Designing a minibinder against a Bacilli protein-disulfide isomerase

Target, a protein-disulfide isomerase from Bacilli (possibly a single domain): MTNQIENTQLSFGQKDAPVKVEVFLNLTCPYCATFFGIAEDVLKDYLDNEQVEFIVKHYDKPREMLLNGTLINLFLDYENPSRVKEILKELFETQGQWDQLNNQEIKNVLAEKYQLKEEPQNTEISLNVTAEAIRRNVKMVPTVFINNKEYQYPTELSADELKAEIEAALTSKVV

Starting binder, 76 residues: MKKELQEIYIEVMKALVKAQKSGDNFEENLQKELSRLLKKYISKVKDKKKLDDAVDIFAKQVKFEYELFKNPEEFF

The site centers on a target loop where Pro62 lies between positively charged Lys61 and Arg63. Nearby target helices present Leu67, Thr70, Leu74, Thr123 and Leu127, and another loop carries Lys139 to Val141. The binder meets this surface mainly through helices 1 and 3 and its C-terminal tail.

All structures and binding outcomes here come from computation, not measurement. Each design modifies the baseline, the best sequence so far.

1. What does L16D+A54V do, in helices 1 and 3? Prediction: Binding is reduced. Binder Asp16 still rests against target Pro62, and Val54 packs against target Leu127, which alanine only grazed. Placing a charge against nonpolar proline may be costly, although neither change is tested alone.

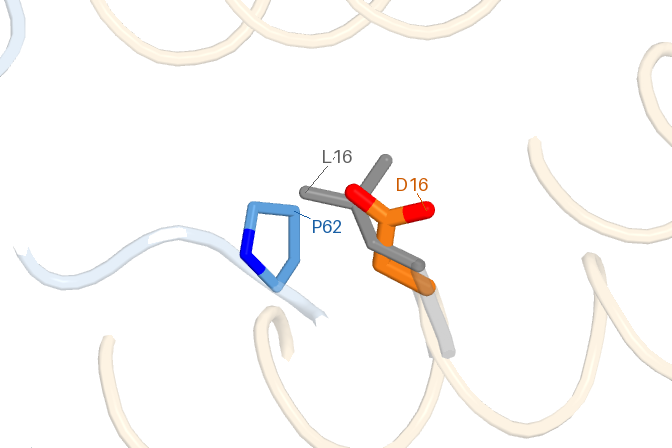
L16D beside target Pro62, with the old side chain gray, the new one orange and target residues blue. Dashes in these pictures mark polar contacts in a single prediction; the text follows the consensus of the predictions, so the two can differ.

2. How does L5K, in helix 1, fare? Prediction: It ranks far worse. Binder Leu5 packs against target Thr123, whereas the lysine design has no reliable bound arrangement. This spot probably needs a nonpolar side chain.

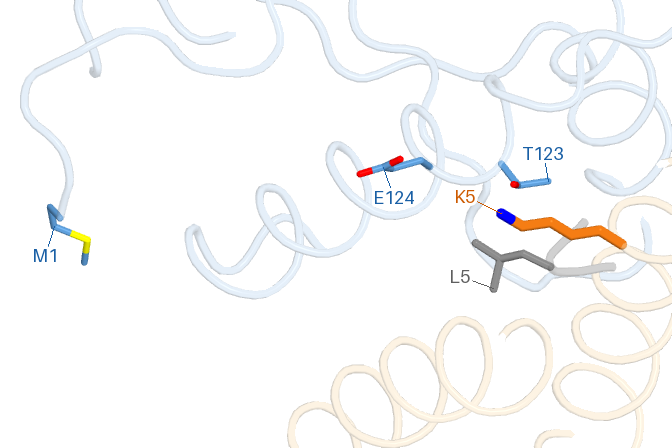
L5K with target Met1, Thr123 and Glu124.

3. What follows from E65K, a charge reversal in helix 3? Prediction: Binding is greatly reduced. Binder Glu65 forms salt bridges with target Lys61 and Arg63. With lysine, the binder cannot be placed confidently, plausibly because repulsion replaces attraction.

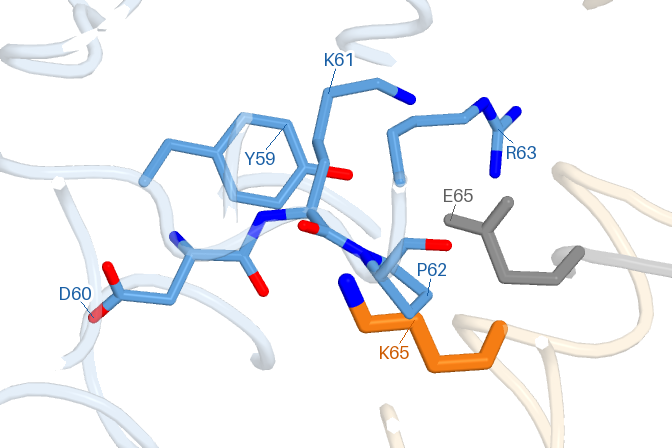
E65K laid onto the earlier pose, with target Tyr59 through Arg63.

4. What about K2E+I57W, at the N-terminus and in helix 3? Prediction: The pair ranks worse. Binder Glu2 loses lysine's contacts with target Pro120 and Gln121. Binder Ile57 touches target Leu127, Thr130 and Ala131, but tryptophan keeps only Leu127, and the binder shifts. The ring may be too bulky, though either change could be responsible.

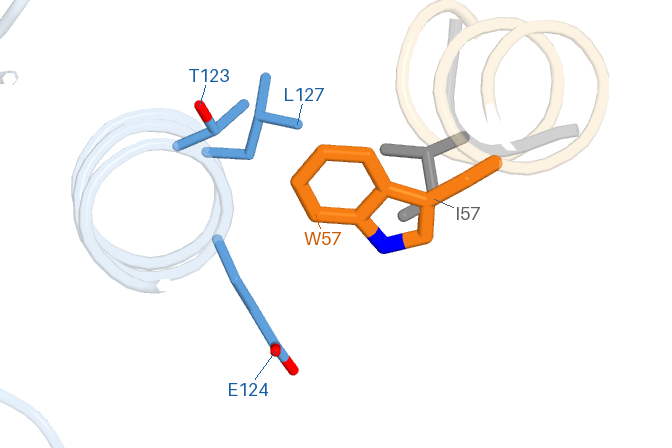
I57W with target Thr123, Glu124 and Leu127, the old binder laid onto the new pose.

5. Where does L5Q+Q20D, both in helix 1, rank? Prediction: Far worse than the baseline. No dependable complex emerges. The changes remove binder Leu5, which lies against target Thr123, and Gln20, which hydrogen-bonds to target Arg63 and the Pro62 backbone. This echoes design 2, but Asp20 may contribute.

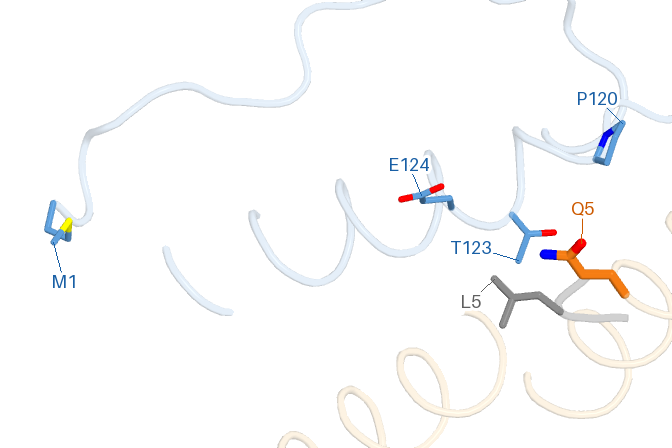
L5Q near target Pro120, Thr123 and Glu124.

6. What happens with F75G, in the tail? Prediction: Binding is improved, and this becomes the baseline. The backbone of binder Phe75 hydrogen-bonds to target Arg63, while glycine makes no lasting contact. The contacts do not explain the gain; perhaps a more flexible tail settles more easily.

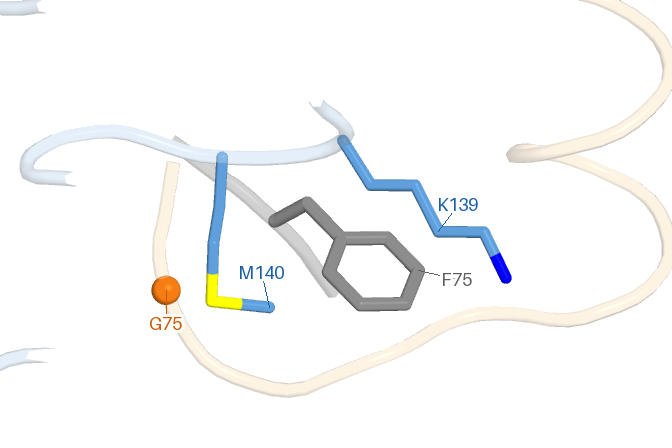
F75G with target Lys139 and Met140.

7. How does Q61L, in helix 3, compare? Prediction: It ranks much worse. Binder Gln61 touches target Thr130, but leucine meets target Leu127 instead. Elsewhere, binder Leu5 and Gln6 lose contact with target Thr123 and Glu118, respectively. Accommodating the branched side chain may disturb helix 1.

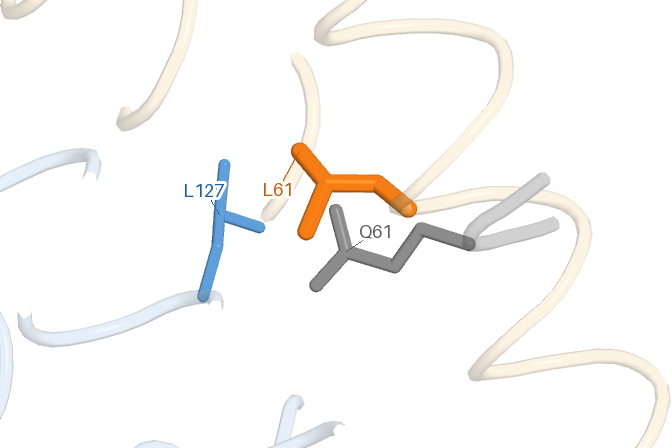
Q61L with target Leu127, the old binder laid onto the new pose.

8. What does L68E, further along helix 3, bring? Prediction: Binding is reduced. Binder Leu68 lies against target Lys139, whereas glutamate only brushes Lys139 and Arg63 of the target. Packing against lysine's hydrocarbon stem seems more useful here than offering an opposite charge.

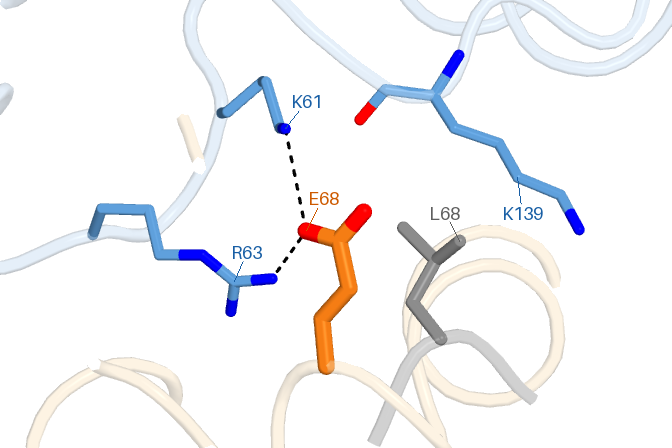
L68E among target Lys61, Arg63 and Lys139.

9. And E65Q+L68F, both in helix 3? Prediction: Binding is sharply reduced. Binder Gln65 hydrogen-bonds to target Tyr59, giving up glutamate's salt bridge to target Arg63. Binder Phe68 keeps target Lys139 and adds Met140. Design 3 makes the lost charge a likely cause, without clearing phenylalanine.

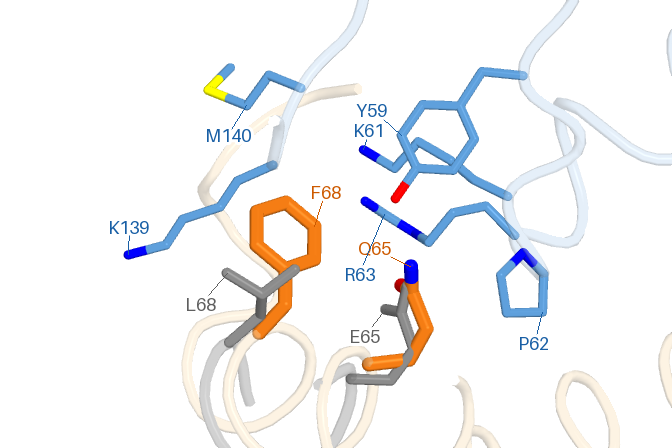
E65Q+L68F with target Tyr59, Lys61, Arg63, Lys139 and Met140.

10. What comes of Q6N, shortening an amide in helix 1? Prediction: It ranks better and joins F75G in the baseline. Binder Asn6 retains hydrogen bonds to target Thr123 and the Glu119 backbone. It trades one to the target's Pro120 backbone for bonds to Glu118 and the Thr123 backbone. The shorter reach appears to suit these polar groups.

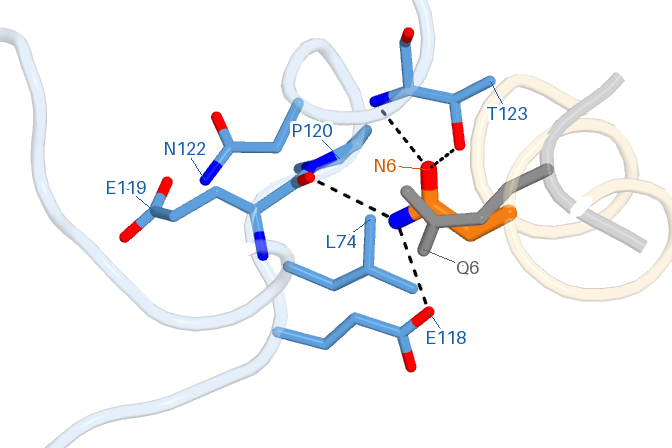
Q6N with target Leu74, Glu118, Glu119, Pro120 and Thr123.

11. How does the tail respond to E74S? Prediction: Binding is essentially unchanged, so the baseline stays. Binder Glu74 only skims target Lys139 and Met140, and serine skims just Met140, suggesting a peripheral position.

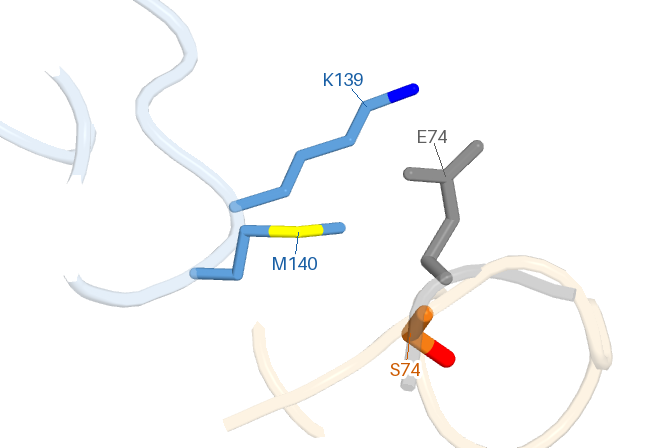
E74S near target Lys139 and Met140.

12. What is the effect of Y9R, in helix 1? Prediction: It ranks about level and is not kept. Like tyrosine, binder Arg9 packs against target Thr123 and Leu127 and hydrogen-bonds to Ser126. A new bond to target Thr130 may offset its lost packing against Thr70.

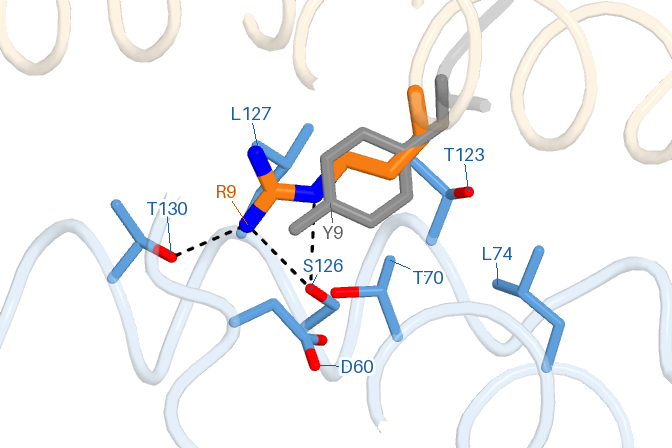
Y9R with target Thr70, Thr123, Ser126, Leu127 and Thr130.

13. How does M13L+Q61A, in helices 1 and 3, fare? Prediction: Binding is improved, and both changes enter the baseline. Binder Met13 lies along target Asp60, Lys61 and Pro62; leucine keeps Pro62 and reaches Leu67 and Thr70, a less polar surface. Binder Ala61 also keeps target Pro62, but loses glutamine's Thr130 contact and Asp60 backbone bond. Snugger nonpolar packing may outweigh these losses and some at binder Asn6, though neither change can be credited alone.

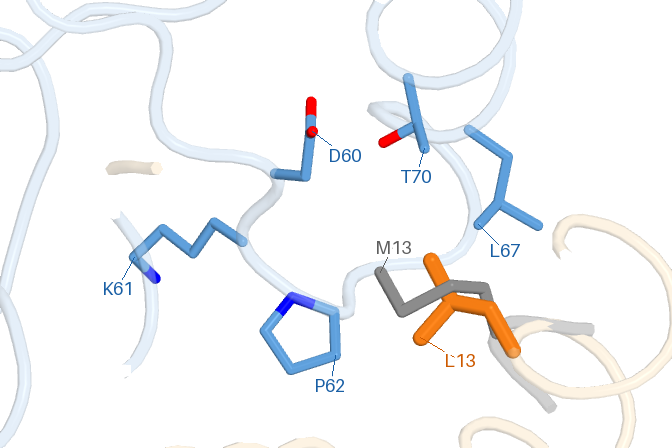
M13L with target Asp60, Lys61, Pro62, Leu67 and Thr70.

14. What about I10L+A15G, both in helix 1? Prediction: Binding is about the same, and neither is retained. Binder Leu10 keeps target Thr70 and Leu71 while exchanging Leu74 for Leu67, apparently an even trade. Binder position 15 has no persistent target contact either way.

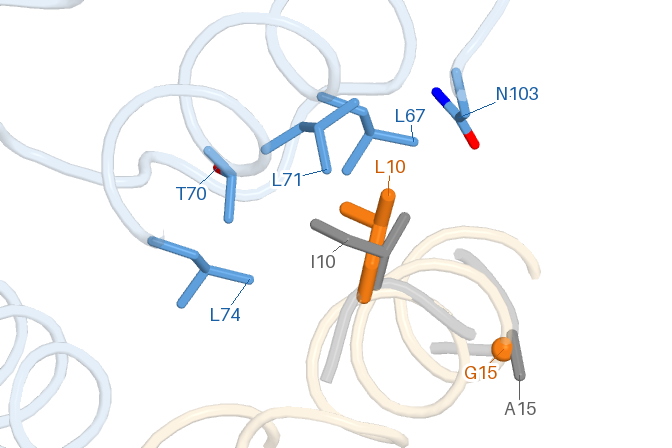
I10L+A15G with target Leu67, Thr70, Leu71, Leu74 and Asn103.

15. What does E65M+F76Y do, in helix 3 and the tail? Prediction: It ranks far worse. Binder Met65 still touches target Pro62 but lacks the salt bridge to Lys61, and the binder shifts. Binder Tyr76 preserves phenylalanine's contacts with target Cys29, Pro30, Met65, Leu66 and Val141, so the missing charge is the likelier cause.

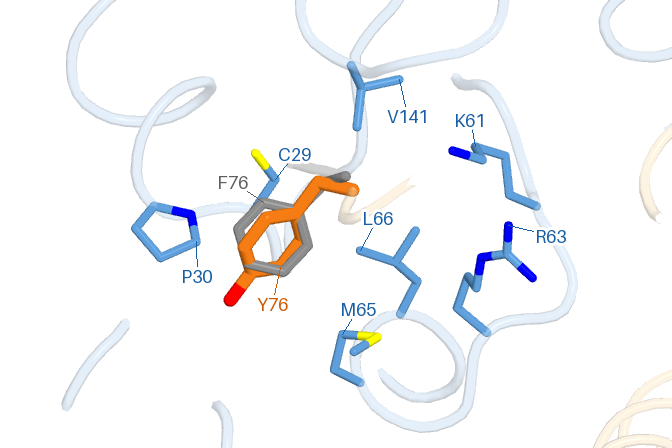
F76Y with target Cys29, Pro30, Met65, Leu66 and Val141.

16. Where does Q31E, in helix 2, rank? Prediction: Roughly level with the baseline, which stays. Neither side chain steadily touches the target, which probably explains the result.

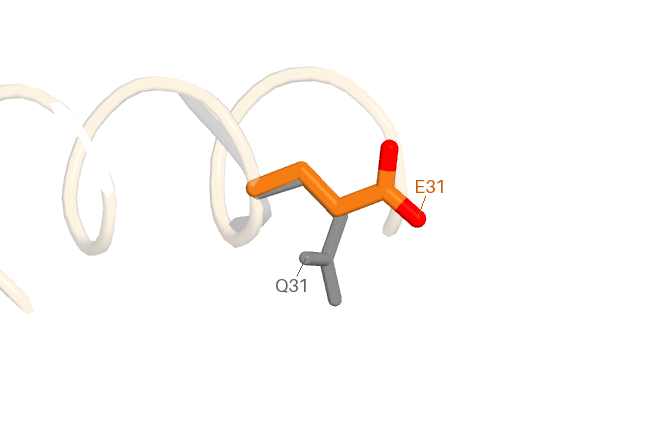
Q31E, with no target residue close enough to draw.

The best design overall carries Q6N+M13L+Q61A+F75G. Its predicted binding is greatly improved over the start, and its interface is modelled with confidence.

Final binder: MKKELNEIYIEVLKALVKAQKSGDNFEENLQKELSRLLKKYISKVKDKKKLDDAVDIFAKAVKFEYELFKNPEEGF

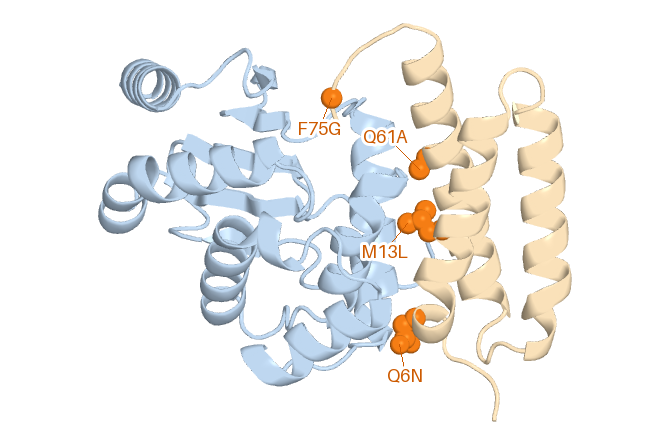
The final complex, with the target pale blue, the binder pale orange and side chains that differ from the start as orange spheres.

What does this target want from a binder? The predictions favor nonpolar packing with a few well-placed polar groups. In helix 1, that means Leu5 against target Thr123, isoleucine or leucine at position 10, and Leu13 against target Pro62 and Leu67. A short amide at binder position 6 suits target Glu118, while tyrosine or arginine at position 9 both packs and hydrogen-bonds.

In helix 3, they favor negatively charged Glu65 beside target Lys61 and Arg63, Ile57 against target Leu127, Leu68 against target Lys139, and a small Ala61 when paired with Leu13. The favored tail has Gly75, followed by Phe76 resting against target Cys29 and Pro30.

On the binder, the predictions argue most strongly against replacing Glu65, making position 5 polar or putting leucine at 61. Glutamate at 68 is also disfavored, as are, less certainly, aspartate at 16 and tryptophan at 57, each tried only alongside another change.